A tryptophan sits at one edge of this binding site, near a tyrosine and a stretch of greasy helix surface. It belongs to an AraC family transcriptional regulator from Alkalimarinus, and the sequence used here may be just one domain of that protein.

The target: MALDLTFVATKIQLVWREKPETVCCSLSQMAAELKMSRRTLQRKLKEENTCYLSLQDSARLDLTICFLAAGKSVEEISDALGFADRRCFTRAFKRWTGNSPRAYIKQL

The starting design, an 88-residue minibinder: MNSKEILKELEKEYEKEVKKGRFSVELGNAIFGWEQFIKYKEKYEKGEMSEEEFKFRKKELRMMFEVRKLKSKKFKKIFKKVVEFLKQ

Modelled complex:
Amino acid sequence: MALDLTFVATKIQLVWREKPETVCCSLSQMAAELKMSRRTLQRKLKEENTCYLSLQDSARLDLTICFLAAGKSVEEISDALGFADRRCFTRAFKRWTGNSPRAYIKQL
Amino acid sequence: MNSKEILKELEKEYEKEVKKGRFSVELGNAIFGWEQFIKYKEKYEKGEMSEEEFKFRKKELRMMFEVRKLKSKKFKKIFKKVVEFLKQ
């Protein structure tokens, strides 16, 4: 594995790779998982020129693509990723990709 | 270019960012996905994965890299190479 494990951001990505269902966990919950305070985790991410929300959005997008490829409905994906409803999910997906989930699937 | 050479190119771009003191979310996720694809490819070559499942995993990864290519300003070129490889 060539990724630099001294980055706390890499450790977070590994947690989600091994436990994708935890992608929606809060910054505080992730900090506890990594045995540090919320403040320490936030500071380390800033020093690495990233933030928790950016990491989480990227991971949620990847999971969205996996679910779409598997034929999951927008409602199922929205629920799995912790969105309030499918309109919130659709707006986020369009923000991430420039397309609605249905339009993205048709381009495949 | 083969799948392991693509991994090395992704890792080279990642190392360039590390030398600048930067973590790249885009490249980190791309490398994790590509490493998993190499494992699927090895299983398929050993007869441990059906052709249908391998095609599905390849399509899944291509979909992910299409999005990475679309979103990325810095790494569009390497993500485009990956997409072209996965279309073969």

Nothing here was tested at the bench, and all structures and binding effects come from a model. Each round mutates the baseline, the best design so far. Mutated residues always belong to the binder, and the residues they touch to the target.

## Round 1: Positions 22 and 56

What happens with histidine in place of Arg22 and lysine in place of Phe56? Arg22 only grazes the target, while Phe56 rests on Ala69 and Ala70.

Predicted binding is far weaker. His22 stays peripheral, and Lys56 finds no stable contact. The alanines probably suit a nonpolar ring better than a charge, though neither mutation is tested alone.

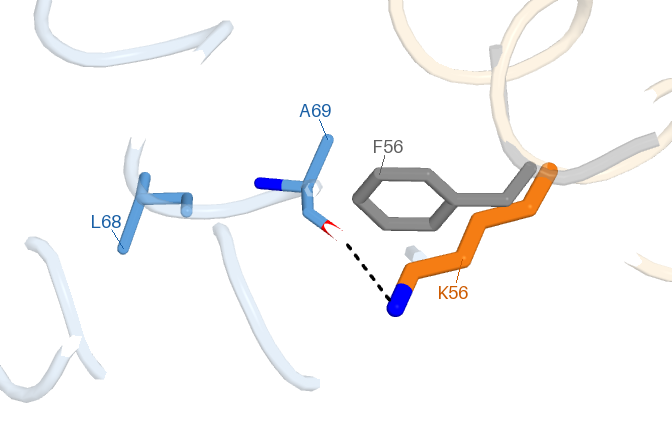
Lysine (orange) in place of Phe56 (gray, overlaid from the old binder), with target Leu68 and Ala69 in blue. Dashes in these pictures mark polar contacts in a single prediction; the text counts only contacts that most of the models share.

## Round 2: Positions 35, 36 and 60

How about glutamine in place of Glu35, tryptophan in place of Gln36 and tyrosine in place of Glu60? Glu35 forms a salt bridge with Arg17, which Gln36 brushes. Glu60 lies against Cys66 and Ala69.

The trio is predicted to impair binding severely. The model cannot place the binder reliably, so a lost salt bridge or crowding by the rings can only be guesses.

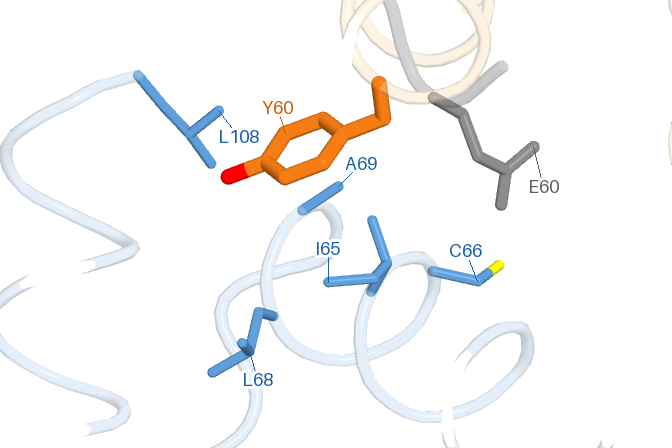
Tyrosine in place of Glu60, near target Ile65, Cys66 and Ala69.

## Round 3: Positions 14, 23 and 70

What comes of glutamine in place of Tyr14, tyrosine in place of Phe23 and isoleucine in place of Leu70? Tyr14 touches Leu3 and hydrogen-bonds to Thr10. Phe23 nestles among Phe7, Ala9, Thr10, Gln13 and Leu55, and Leu70 meets Thr97.

This design is far inferior by the score. With no dependable pose, the cause stays open.

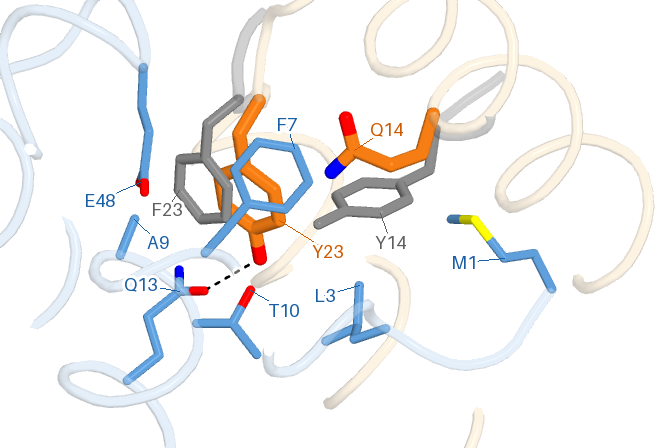
Tyrosine in place of Phe23 and glutamine in place of Tyr14, near target Leu3, Phe7 and Thr10.

## Round 4: Positions 11 and 63

What about glutamine in place of Glu11 and threonine in place of Met63? Glu11 touches Ala2. Met63 reaches across Ile65, Ala69 and Leu108.

The variant is predicted to bind much worse, and its placement is uncertain. Short, polar threonine may be unable to cover that greasy patch.

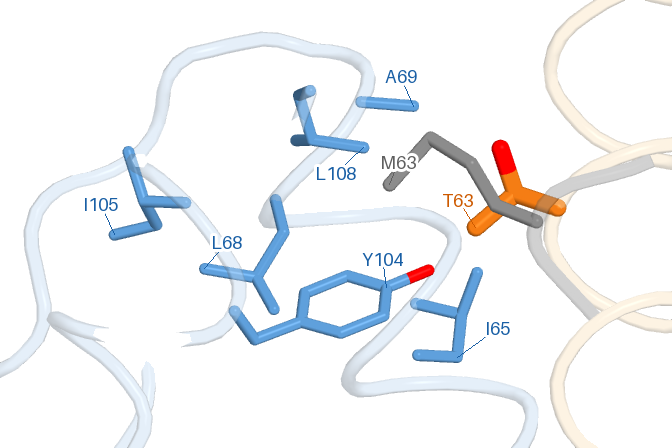
Threonine in place of Met63, near target Ile65, Ala69 and Leu108.

## Round 5: Positions 21, 35 and 70

What follows from isoleucine in place of Gly21, aspartate in place of Glu35 and histidine in place of Leu70? Gly21 skims Glu47 and Asn49, Glu35 pairs with Arg17, and Leu70 leans on Thr97.

Predicted binding is weaker. Ile21's backbone hydrogen-bonds to Asn49, and His70 to Thr97's backbone. Asp35 touches Met1 but loses the salt bridge, a loss the new bonds may not repay.

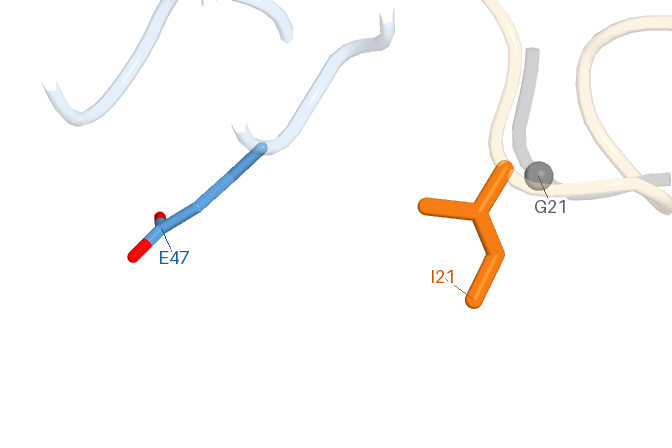
Isoleucine in place of Gly21, beside target Glu47.

## Round 6: Positions 28, 36 and 64

How does the binder fare with phenylalanine in place of Gly28, leucine in place of Gln36 and isoleucine in place of Met64? Gly28 hardly reaches Leu3 and Gln13, Gln36 brushes Arg17, and Met64 contacts Ile65 and Cys66.

It is predicted to bind more tightly and becomes the baseline, keeping all three mutations. Phe28 spreads over Met1, Leu3, Thr10 and Gln13, while Leu36 has no lasting contact and Ile64 retains Ile65. The likeliest gain is the ring filling space that glycine left empty.

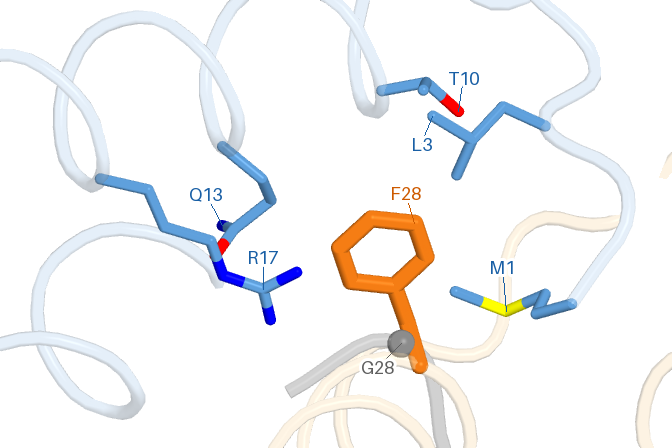
Phenylalanine in place of Gly28, near target Met1, Leu3, Thr10 and Gln13.

## Round 7: Positions 25, 32, 35 and 60

What is the effect of isoleucine in place of Val25, leucine in place of Phe32, lysine in place of Glu35 and asparagine in place of Glu60? Val25 touches Leu55 and Ser58, and Phe32 covers Met1, Leu14 and Arg17. Glu35 now hydrogen-bonds to Met1's backbone, and Glu60 meets Cys66 and Ala69.

The set is predicted to impair binding badly. No trustworthy pose emerges to single out a cause.

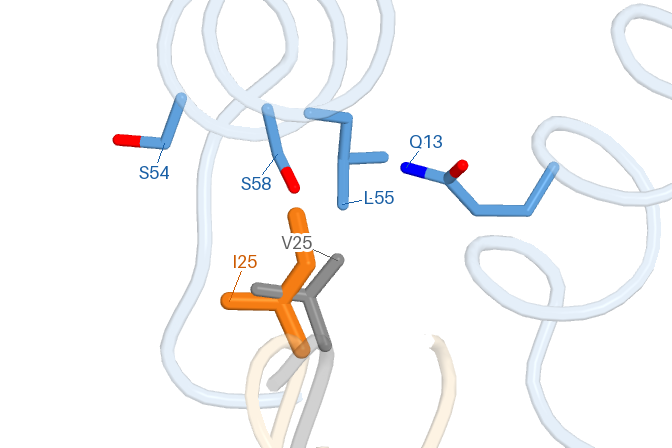
Isoleucine in place of Val25, near target Leu55 and Ser58.

## Round 8: Positions 11, 23, 34 and 63

What if we put isoleucine in place of Glu11, histidine in place of Phe23, phenylalanine in place of Trp34 and leucine in place of Met63? Glu11 bonds to Met1's backbone, Phe23 fills its niche by Phe7, and Trp34 has no regular partner. Met63 touches Ile65, Tyr104 and Leu108.

Binding is predicted to be much weaker. Ile11 and Phe34 make no stable contact. His23 hydrogen-bonds to Thr10 and Gln13 but gives up Leu55 and a backbone bond to Glu48, and Leu63 loses Ile65. The thinner packing may be responsible.

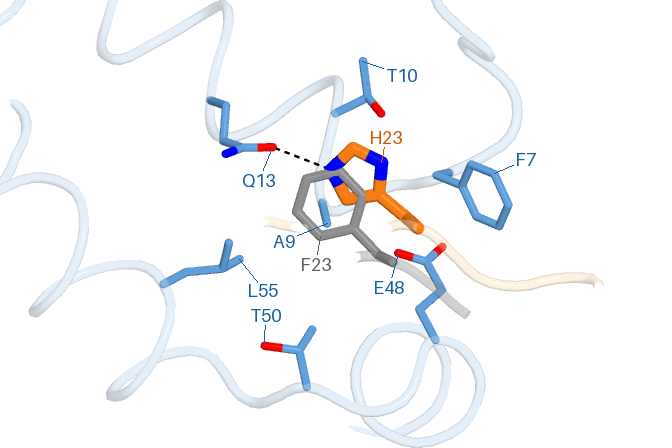
Histidine in place of Phe23, near target Phe7, Thr10 and Gln13.

## Round 9: Positions 23, 60 and 64

Where do isoleucine in place of Phe23, proline in place of Glu60 and valine in place of Ile64 lead? Phe23 sits by Phe7 and Leu55, Glu60 by Cys66 and Ala69, and Ile64 against Ile65.

The result is greatly inferior by the score, with no credible pose. Proline lacks the backbone hydrogen a helix needs, so it may disrupt the binder's third helix.

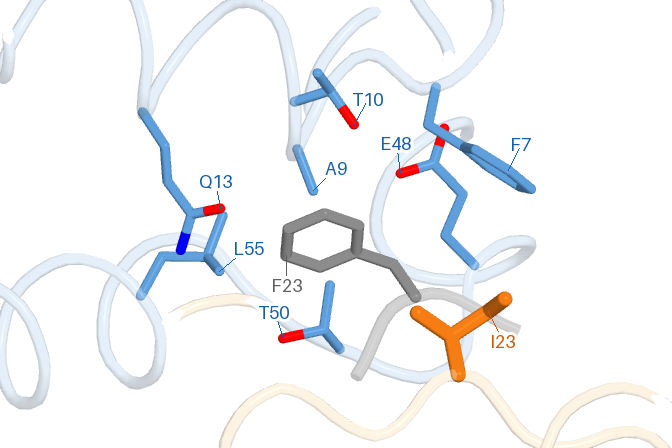
Isoleucine in place of Phe23, near target Phe7, Thr10 and Leu55.

## Round 10: Positions 11, 15, 33 and 67

What about leucine in place of both Glu11 and Glu15, asparagine in place of Gly33 and alanine in place of Val67? Glu11 bonds to Met1's backbone, while Glu15 and Gly33 lack steady partners. Val67 touches Leu61, Thr97 and Tyr104.

The combination is predicted to improve binding, and all four mutations join the baseline. Leu11 meets Ala2, and Leu15 stays clear. Asn33 hydrogen-bonds to Asp62, as does the binder's Asn29. Ala67 fits against Leu61, Ile65 and Tyr104. Amides suit an aspartate, and a smaller residue may let the helix settle, but the credit cannot be divided.

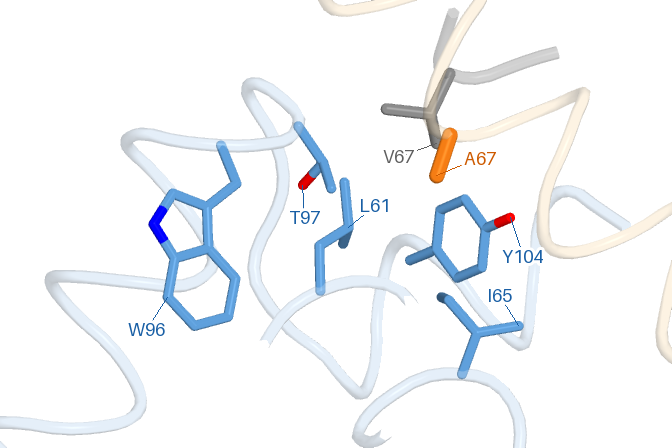
Alanine in place of Val67, near target Leu61, Ile65 and Tyr104.

## Round 11: Positions 28, 63 and 67

What do methionine in place of Phe28, isoleucine in place of Met63 and lysine in place of Ala67 do? Phe28 covers Leu3, Thr10, Gln13 and Leu14. Met63 and Ala67 share the nonpolar surface around Ile65.

Predicted binding is far weaker, and the model settles on no convincing arrangement. A long, charged lysine plausibly fits poorly in alanine's small, greasy spot.

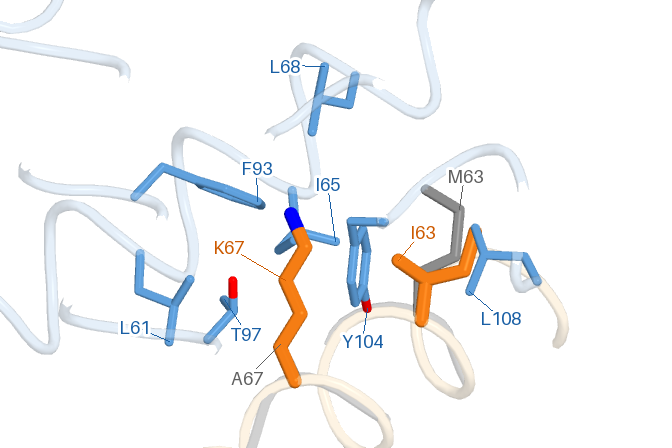
Isoleucine in place of Met63 and lysine in place of Ala67, overlaid on the earlier pose near target Leu61, Ile65 and Tyr104.

## Round 12: Positions 32, 56 and 67

How do histidine in place of Phe32, methionine in place of Phe56 and leucine in place of Ala67 perform? Phe32 touches Met1 and Arg17, Phe56 covers Ala69 and Ala70, and Ala67 adjoins Leu61, Ile65 and Tyr104.

They are predicted to impair binding sharply. His32 hydrogen-bonds to Arg17, but Met56 loses the alanines, and Leu67 trades Ile65 and Tyr104 for Thr97. This again suggests a ring at 56 and little bulk at 67.

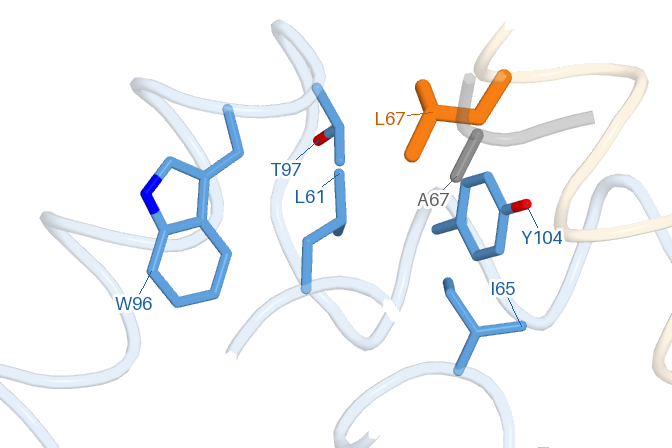
Leucine in place of Ala67, near target Leu61, Thr97 and Tyr104.

## Round 13: Positions 21, 29, 35 and 62

What happens with isoleucine in place of Gly21, leucine in place of Asn29, serine in place of Glu35 and lysine in place of Arg62? Asn29 hydrogen-bonds to Asp62, and the others only skirt the target.

The design is predicted to bind worse. Leu29 lies against Gln13 and Ser58, while the other newcomers contribute little contact. Leucine's side chain cannot hydrogen-bond to Asp62, which may explain the drop.

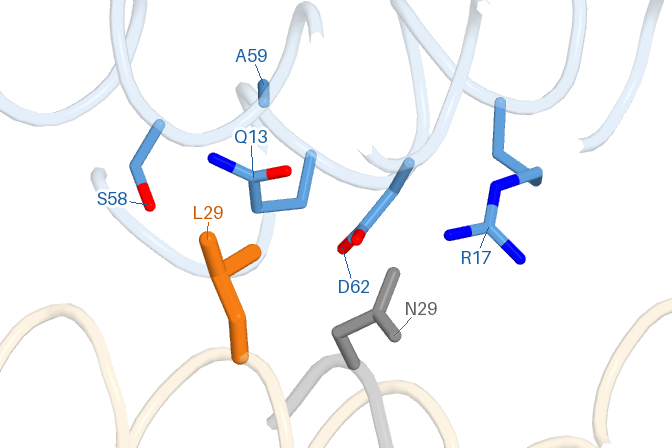
Leucine in place of Asn29, near target Gln13, Ser58 and Asp62.

## Round 14: Positions 28 and 32

What about glutamine in place of Phe28 and glutamate in place of Phe32? The first ring covers Leu3, Thr10, Gln13 and Leu14, and the second Met1 and Arg17.

The pair is inferior by the score. Both polar side chains make only glancing contact, and Glu32 forms no salt bridge with Arg17. This surface seems to prefer nonpolar cover.

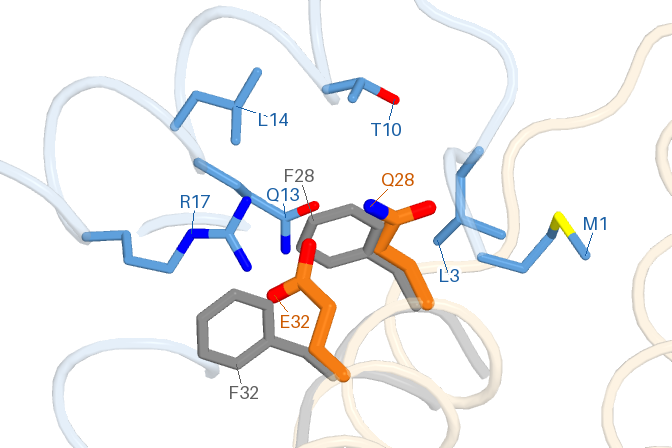
Glutamine in place of Phe28 and glutamate in place of Phe32, near target Leu3, Gln13 and Arg17.

## Round 15: Positions 23 and 25

What about glutamine in place of Phe23 and threonine in place of Val25? Phe23 occupies its niche among Phe7, Ala9, Thr10, Gln13 and Leu55. Val25 touches Leu55 and Ser58.

Predicted binding is stronger, and both mutations enter the baseline. Gln23 moves to Thr50 and hydrogen-bonds to Ser54. Thr25 bonds to both while still touching Leu55, and the binder's Ser24 pairs backbones with Asn49. This network appears to outweigh the lost ring. Earlier replacements of Phe23 came with other mutations and without Thr25, so they never proved it essential.

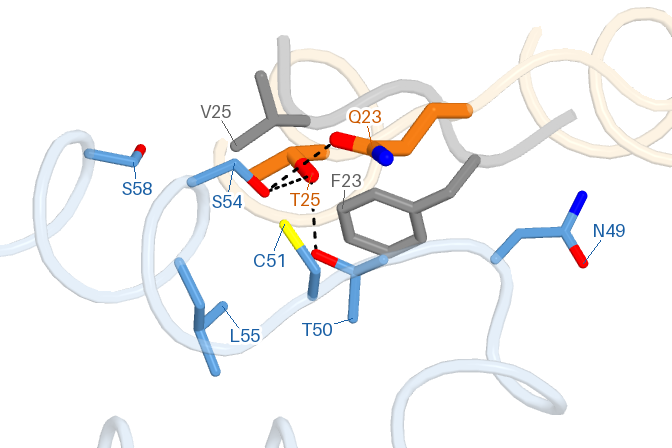
Glutamine in place of Phe23 and threonine in place of Val25, with the old binder overlaid, near target Asn49, Thr50 and Ser54.

## Round 16: Positions 31 and 35

What comes of valine in place of Ile31 and threonine in place of Glu35? Ile31 touches Leu3, and Glu35 hydrogen-bonds to the backbone of Ala2 and Leu3.

Predicted binding is about the same, so the baseline stands. Val31 keeps Leu3, while Thr35 drops the hydrogen bonds, suggesting they matter little here.

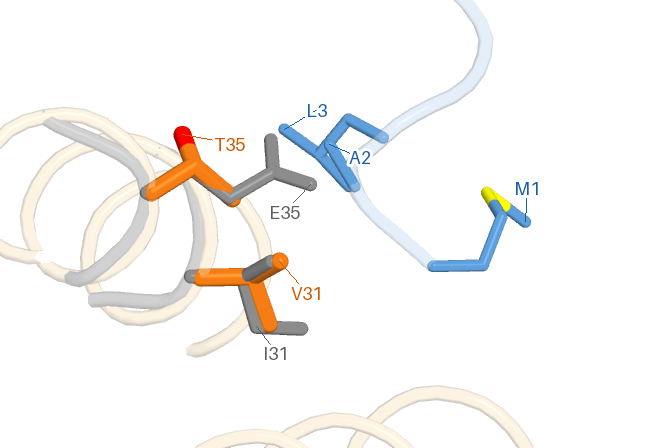
Threonine in place of Glu35 and valine in place of Ile31, near target Met1, Ala2 and Leu3.

## What this target wants

The best design comes from round 15 and carries the mutations of rounds 6, 10 and 15. It is predicted to bind far better than the start, with a confidently modelled interface.

Its sequence: MNSKEILKELLKEYLKEVKKGRQSTELFNAIFNWELFIKYKEKYEKGEMSEEEFKFRKKELRMIFEARKLKSKKFKKIFKKVVEFLKQ

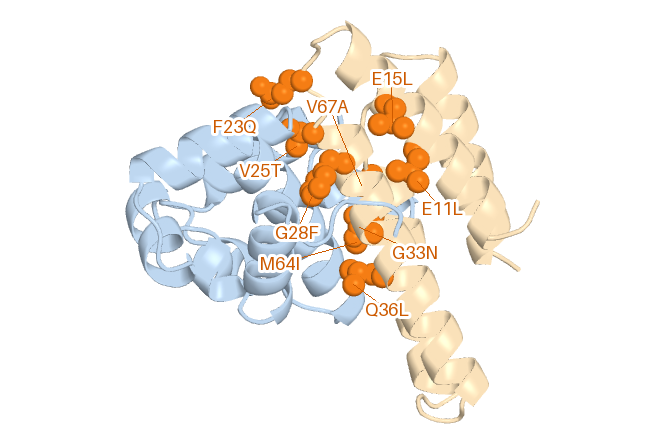
The final complex, with the target pale blue, the binder pale orange and the side chains that differ from the start as orange spheres.

The predictions favor nonpolar cover in two regions. Binder Phe28 and Phe32 lie over the target's Leu3, Thr10 and Leu14. On the binder's third helix, Phe56 covers Ala69 and Ala70, long Met63 reaches Ile65 and Leu108, and small Ala67 fits beside Tyr104.

Elsewhere they favor matched polar groups. Binder Gln23 and Thr25 engage the target's Thr50 and Ser54, while Asn29, Asn33 and the unmutated Arg68 converge on its Asp62.

Most mutations were tried in groups, so the cautions are inferences. The predictions argue against polar residues at binder positions 28 and 32, losing the ring at 56, replacing Met63, long side chains at 67, leucine at 29 and proline within the third helix.